A phenylalanine on one of the target's strands, flanked in the fold by a second phenylalanine and several cysteines, gave this binding site its character. The target was an Ecp2 effector protein domain-containing protein from the fungal group sordariomyceta, and the binder was a nanobody. Every structure and every statement about binding here came from computation, not from experiment.

Target sequence: MQFWALLTAVMATVVSAFPLEAAEDTGVTFYEHVNFAGYHYTIPSINRCWPMPQTISQKVSSVRFSRSGVSCAVFRNRSCLPPVLYAGIRETIRDLHLIGIGDEVGSVFCSGINRDDALNEEWLDGWL

Starting nanobody: EVQLVESGGGLVQAGGSLRLSCVASGITSKLGLVAWYRQPPGNERDWVATIGNSETNYADSVKGRFTVSRDNAKNTLYLQMNSLEPEDTATYYCWDIPHQIWGQGTLVTVSS

Co-folded model of the target and the binder:
Amino acid sequence: MQFWALLTAVMATVVSAFPLEAAEDTGVTFYEHVNFAGYHYTIPSINRCWPMPQTISQKVSSVRFSRSGVSCAVFRNRSCLPPVLYAGIRETIRDLHLIGIGDEVGSVFCSGINRDDALNEEWLDGWL
Amino acid sequence: EVQLVESGGGLVQAGGSLRLSCVASGITSKLGLVAWYRQPPGNERDWVATIGNSETNYADSVKGRFTVSRDNAKNTLYLQMNSLEPEDTATYYCWDIPHQIWGQGTLVTVSS
Repeated sequence: MQFWALLTAVMATVVSAFPLEAAEDTGVTFYEHVNFAGYHYTIPSINRCWPMPQTISQKVSSVRFSRSGVSCAVFRNRSCLPPVLYAGIRETIRDLHLIGIGDEVGSVFCSGINRDDALNEEWLDGWL
Repeated sequence: EVQLVESGGGLVQAGGSLRLSCVASGITSKLGLVAWYRQPPGNERDWVATIGNSETNYADSVKGRFTVSRDNAKNTLYLQMNSLEPEDTATYYCWDIPHQIWGQGTLVTVSS
């Protein structure tokens, strides 16, 4: 189990209670500059297309994975439509220019590799 | 460990219909974003359609003739192909985009 209060874990720790499971941070954060610098955006959930906020759209230079179990594809357009810029991103990349996609990301779609209780949004989109 | 297996290909006359299936196995999460691609003989793979959780998108060349759908309980995607033309002749693949996994393909031949 869990621990308290009204909010998760962790950071909150502090604080939370849900009948089932509180949504957690997806652990996937895109950054404006290399080495996780500048403005950033943590995607709100997996299994959905997320356009980059205007503040970092077409400027994204690094991505940080603070947990495992997620695989992502990134796209130049804002709607996760082919062609794909890069697929199968599963771990932190300090400089996206090194794989040829720096400053090109407009949207992302991430999916779980294994069912993850922390991403259990079965009540949002019907996770297994 | 995830595998995608396409089936349902075959020989069909122009104007006919076929339904392709793409079955995912070894996966414990639902398929999130999957595309159908096709590779005509001697050519590169071309995008056909993409299905996500709430949206579908089609290449202009197949819009109105092809329909993609999914059955999450069976981890299966379908491509319904109607009004087939000889130019639709190709090996059809499904692609699990976020995981970068391709199926082995199923051949569709449309004769005039």

Residues were numbered sequentially along each chain, not by an antibody scheme. In the starting model, the binder's Leu33 (CDR1) lay against the target's two phenylalanines, Phe109 and Phe75. From CDR2, Asn53 hydrogen-bonded to the backbone of target Asn47 and Asn57 rested on Leu81, while framework Trp47 covered Pro82. CDR3 ran past the target's Val84, Ala87, Gly88, Arg90, Ser71, Ser111 and Gly112. Each round tested a mutation of the binder against the reference, the best design so far, which at first was the starting nanobody.

Round 1 tested L33Y, which was expected to be a much weaker binder. Leucine had contacted target Phe75 and Phe109, whereas the tyrosine variant could not be docked with confidence. A long, rigid ring may have been too much for that space.

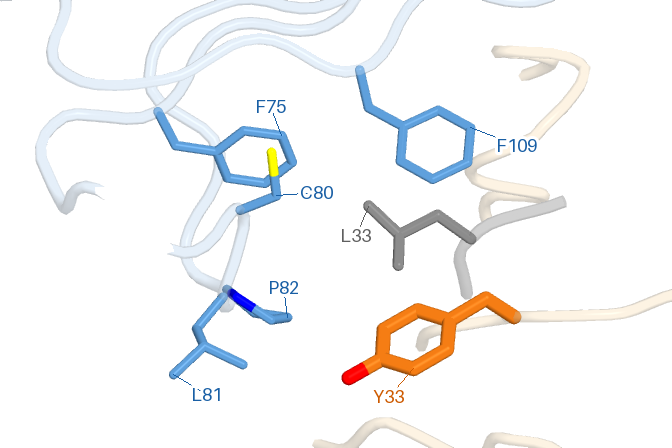
L33Y near target Phe75, Cys80, Leu81, Pro82 and Phe109, with the old side chain gray, the new one orange and target residues blue. The close-ups each come from a single predicted structure, whose polar contacts are dashed; the text follows the consensus of the predictions, so the two can differ.

In round 2, L33W was expected to bind far more weakly than the reference. No reliable binding mode replaced leucine's contacts with the target's phenylalanines. Tryptophan is strongly hydrophobic, so its bulk was the likelier problem.

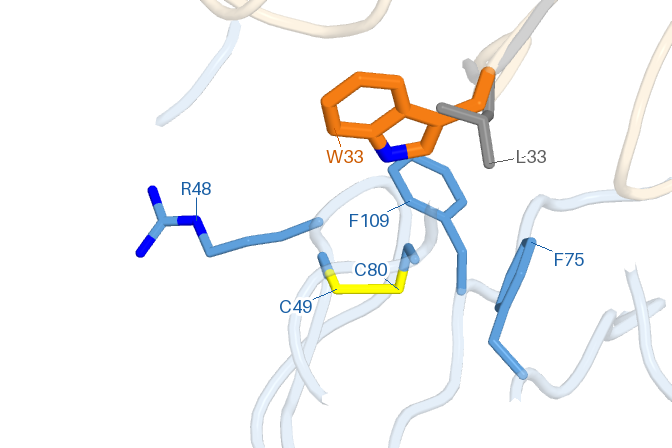
L33W laid onto the earlier pose, near target Arg48, Cys49, Phe75, Cys80 and Phe109.

Round 3 made E55I in CDR2, and predicted binding fell sharply. The glutamate had only grazed target Cys49, yet the isoleucine variant had no dependable placement. The contacts did not explain this, though a β-branched hydrophobic residue might have disturbed the binder's own loop.

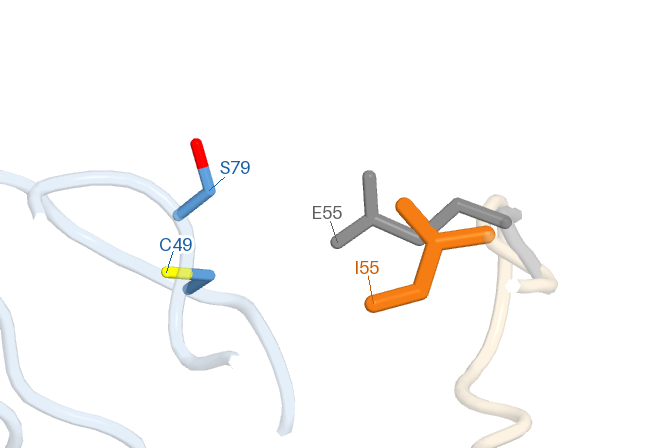
E55I superimposed on the earlier pose, beside target Cys49 and Ser79.

H99T, in CDR3, gave an expected weaker binder in round 4. The histidine's backbone had hydrogen-bonded to target Arg90, and its side chain to the backbone of Gly112. Threonine kept the Arg90 bond and leaned on Ser71 and Ile113, while the binder's Pro98 gained contact with Cys110. The Gly112 bond disappeared, perhaps because threonine was too short to reach.

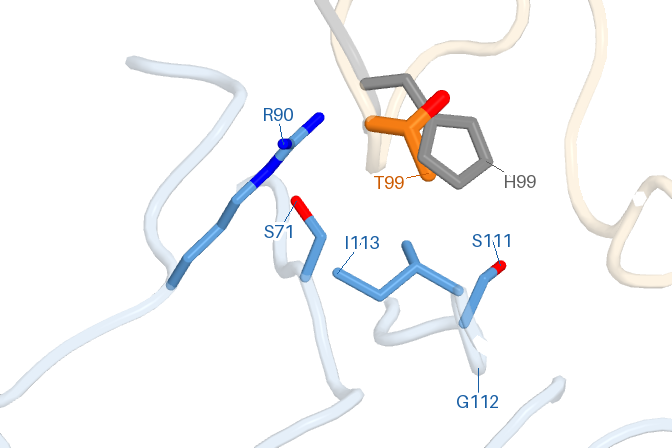
H99T among target Ser71, Arg90, Ser111, Gly112 and Ile113.

With L33F, round 5 produced a design expected to be a far weaker binder. Its placement was uncertain, so no new contacts with target Phe75 or Phe109 could be trusted. Since phenylalanine lacks a hydroxyl, tyrosine's polar tip was unlikely to have been the whole trouble in round 1.

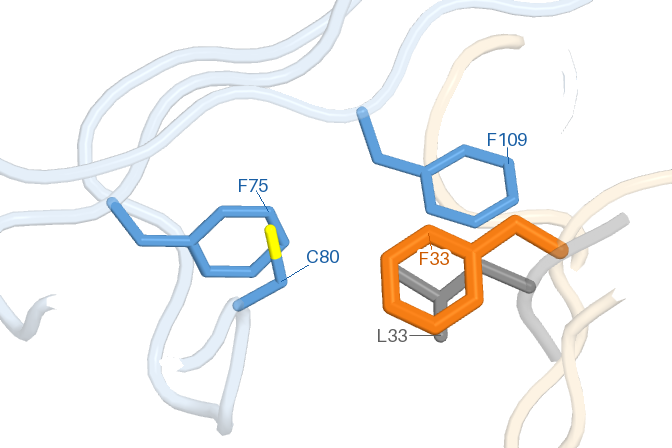
L33F beside target Phe75, Cys80 and Phe109.

Round 6 brought W95F in CDR3 and a large drop in expected binding. Tryptophan had rested on target Val84, and the smaller ring yielded no credible complex. The broad indole may have been needed to cover that valine or to support the binder's loop.

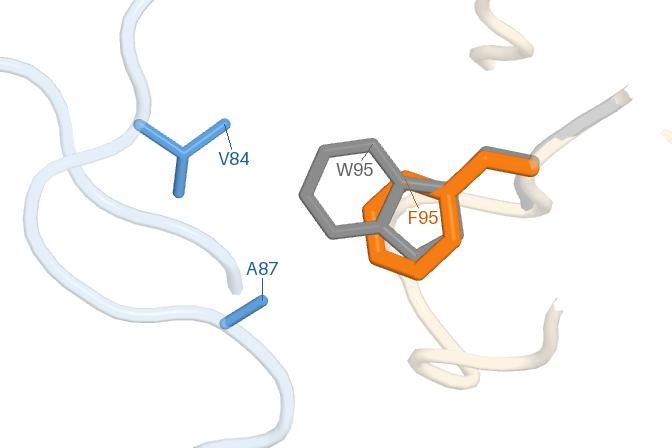
W95F placed on the earlier pose, near target Val84 and Ala87.

The mutation in round 7, L33I, was expected to make a much weaker binder. Leucine's packing against target Phe75 and Phe109 gave way to an unreliable model. Isoleucine has the same volume but branches closer to the backbone, which suggested that shape mattered as well as size.

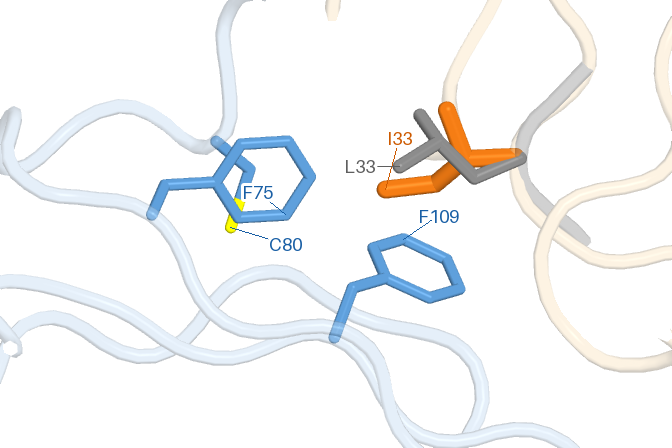
L33I overlaid on the earlier pose, with target Phe75, Cys80 and Phe109.

In round 8 came H99Y, expected to be a weaker binder than the reference. Tyrosine kept the backbone bond to target Arg90, hydrogen-bonded to the backbones of Gly69, Ser111 and Ile113, and pressed against Ser71 and the Ser111 to Ile113 stretch. The binder shifted, bringing its Pro98 against Cys72 and its Gln100 against Gly88. As with threonine, the hydrogen bond to Gly112 was lost, and the added contacts apparently did not make up for it.

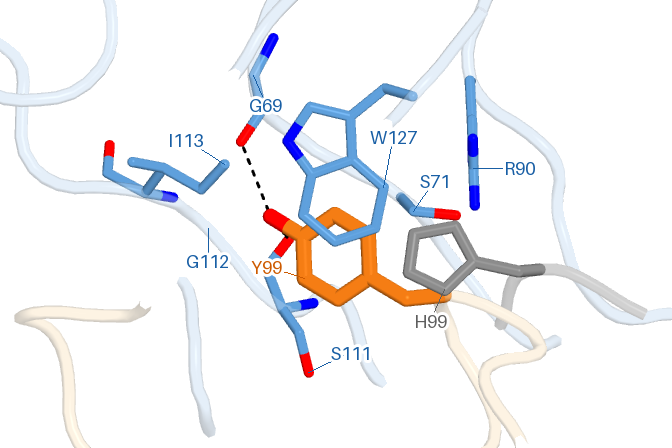
H99Y with target Gly69, Ser71, Arg90, Ser111, Gly112, Ile113 and Trp127.

Round 9 tried L33M, for which weaker binding was expected. Methionine still reached target Phe109 but let go of Phe75. The loss was milder than with the rings or isoleucine, perhaps because a flexible chain could adapt to the space without filling it as leucine had.

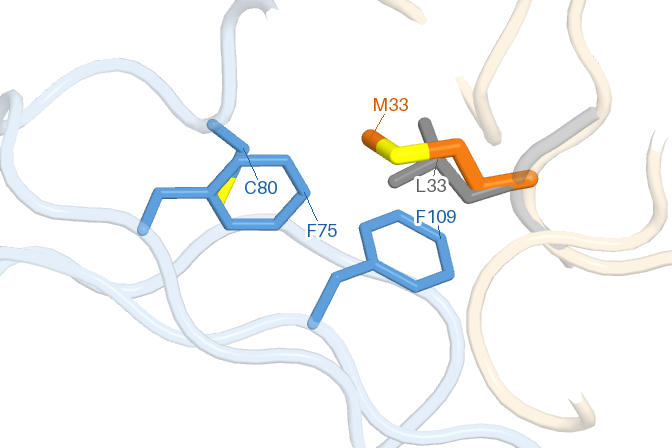
L33M near target Phe75, Cys80 and Phe109, with the old binder laid onto the new pose.

P98H, the CDR3 mutation of round 10, was expected to be a far weaker binder. Proline had sat against target Phe109 and Ser111, with its backbone hydrogen-bonded to Ser71 and to the backbone of Gly88. With histidine, no trustworthy arrangement emerged. Proline restricts the backbone, and it may have held the loop in position for those bonds.

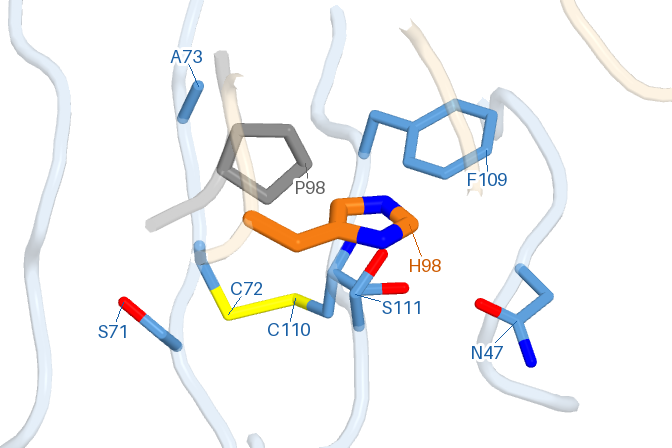
P98H set onto the earlier pose, near target Asn47, Ser71, Cys72, Ala73 and Phe109 to Ser111.

Round 11 introduced Q100N in CDR3, which was expected to be a much stronger binder. Both glutamine and asparagine lay against target Ala87, so the contacts left the gain unexplained. The shorter amide might have fitted more closely or steadied the turn of the loop. This design became the reference.

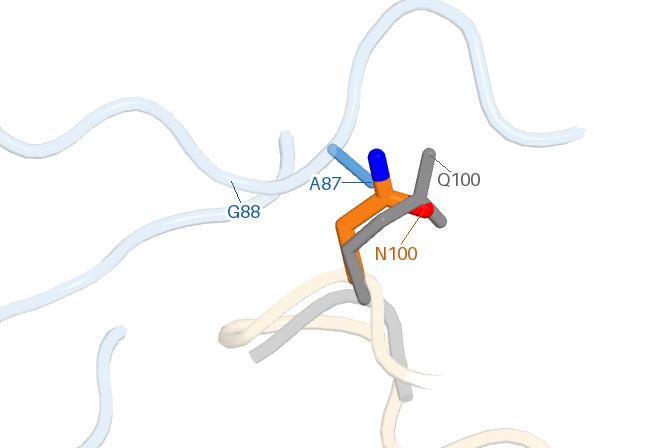
Q100N next to target Ala87 and Gly88.

In round 12, adding P98I was expected to weaken binding greatly. Proline's backbone bonds and its contacts with target Phe109 and Ser111 had no dependable counterpart in the variant. A hydrophobic side chain alone did not seem able to stand in for the compact ring.

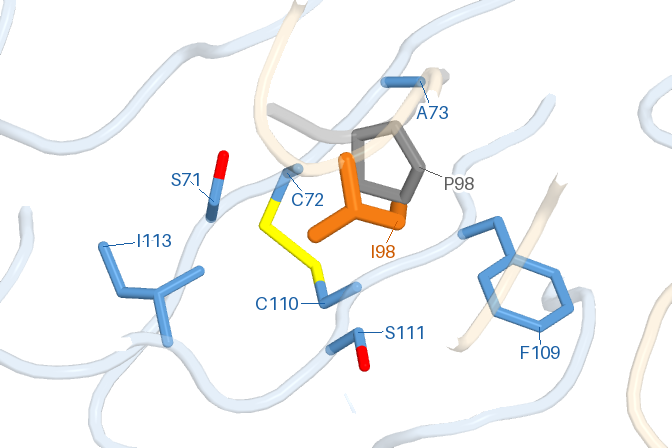
P98I among target Ser71, Cys72, Ala73, Phe109, Cys110, Ser111 and Ile113.

A much weaker binder was expected from P98L in round 13. The nanobody settled in a shifted position, where leucine kept the backbone bond to target Ser71 and touched Ser71, Cys72, Ala73 and Ser111, but lost Phe109 and the Gly88 bond. The binder's His99 also lost its bonds to Arg90 and Gly112. A new hydrogen bond from binder Ser29 to Asp117, and packing of Asn53 on Asn47, did not compensate. This supported the idea that proline positioned its neighbor as well as itself.

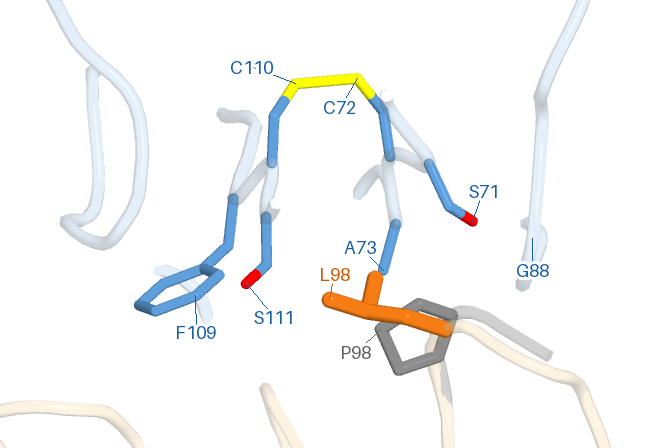
P98L with target Ser71, Cys72, Ala73, Gly88 and Phe109 to Ser111, the old binder laid onto the new pose.

Round 14 tested I97T in CDR3, and expected binding stayed about the same. Isoleucine had packed against target Val84, while threonine only brushed Ala73, Phe75, Val84, Ala87 and Gly88. The binder's Pro98 picked up Cys72. Firm packing at position 97 seemed dispensable, and the reference was unchanged.

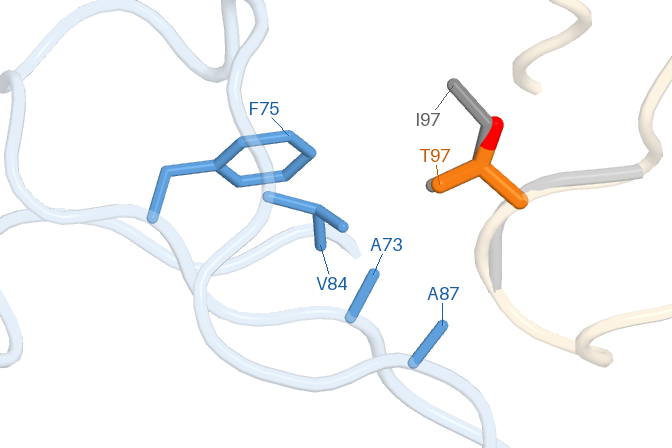
I97T near target Ala73, Phe75, Val84 and Ala87.

H99R followed in round 15 and was expected to be a stronger binder. In the reference, histidine had touched target Ser71, Ser111, Gly112 and Ile113. Arginine retained the Ser111 and Ile113 contacts and the hydrogen bonds to Arg90 and Gly112, while the binder's Pro98 gained Cys110. Unlike threonine and tyrosine, it preserved the Gly112 bond, and its long, flexible donor side chain may have reached that backbone more comfortably than histidine. H99R was carried forward with Q100N.

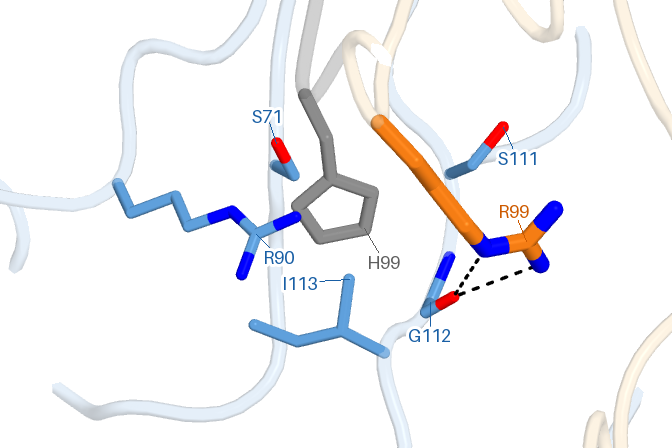
H99R beside target Ser71, Arg90, Ser111, Gly112 and Ile113.

For G52M in CDR2, round 16 gave an expected stronger binder. Glycine had made no lasting contact with the target, whereas methionine packed against Cys49 and Phe109, and the binder's Asn53 regained the bond to the Asn47 backbone seen in the starting model. The flexible, sulfur-containing chain probably covered nonpolar surface that had been left open. This variant became the reference.

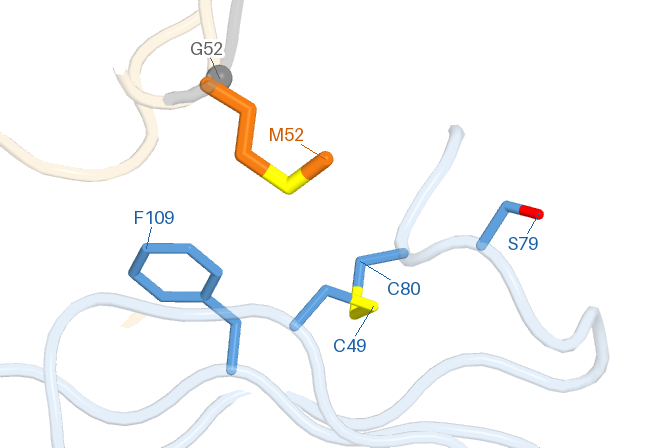
G52M with target Cys49, Ser79, Cys80 and Phe109.

Round 17 made I97V, which was expected to be a comparable binder. Valine met target Val84 as isoleucine had, so the extra carbon appeared to add little. The reference kept its isoleucine.

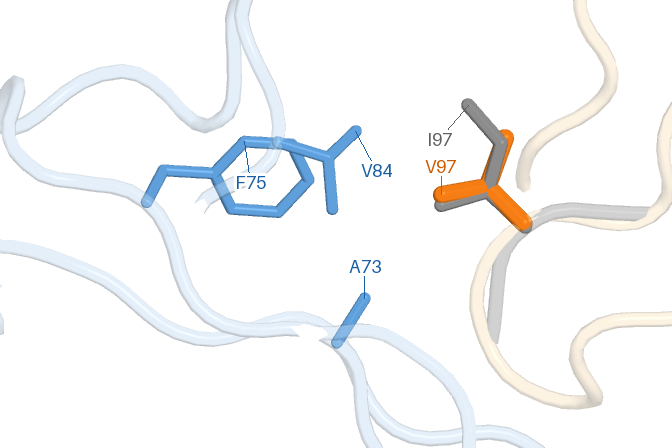
I97V near target Ala73, Phe75 and Val84, with the old binder laid onto the new pose.

The best design overall was G52M/H99R/Q100N. It was expected to be a much stronger binder than the starting nanobody, and its interface was modelled with confidence.

Final nanobody: EVQLVESGGGLVQAGGSLRLSCVASGITSKLGLVAWYRQPPGNERDWVATIMNSETNYADSVKGRFTVSRDNAKNTLYLQMNSLEPEDTATYYCWDIPRNIWGQGTLVTVSS

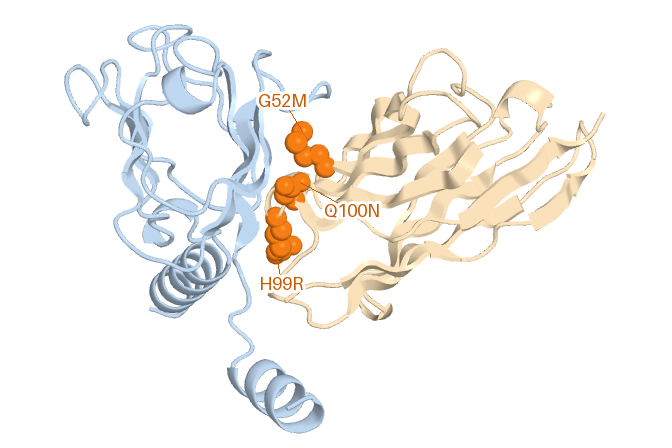
The whole final complex, with the target pale blue, the binder pale orange and the side chains that differ from the start as orange spheres.

The predictions favored a closely fitted nonpolar cover for the target's phenylalanines. That meant leucine at binder position 33, against Phe75 and Phe109, and methionine at 52, against Cys49 and Phe109. Aromatic rings and isoleucine at 33 were changes to avoid, and even methionine there weakened predicted binding.

In CDR3, the predictions favored tryptophan at 95 over target Val84 and Ala87, and proline at 98, whose backbone bonded to Ser71, Cys72 and Gly88 in the final model. Position 99 did best with a donor able to reach the Gly112 backbone, arginine ahead of histidine, and position 100 with the short amide of asparagine beside Ala87. Position 97 tolerated isoleucine, valine or threonine. Also disfavored were phenylalanine at 95, any of the larger residues tried at 98, threonine or tyrosine at 99, and isoleucine in place of Glu55, despite that glutamate's slight contact with the target.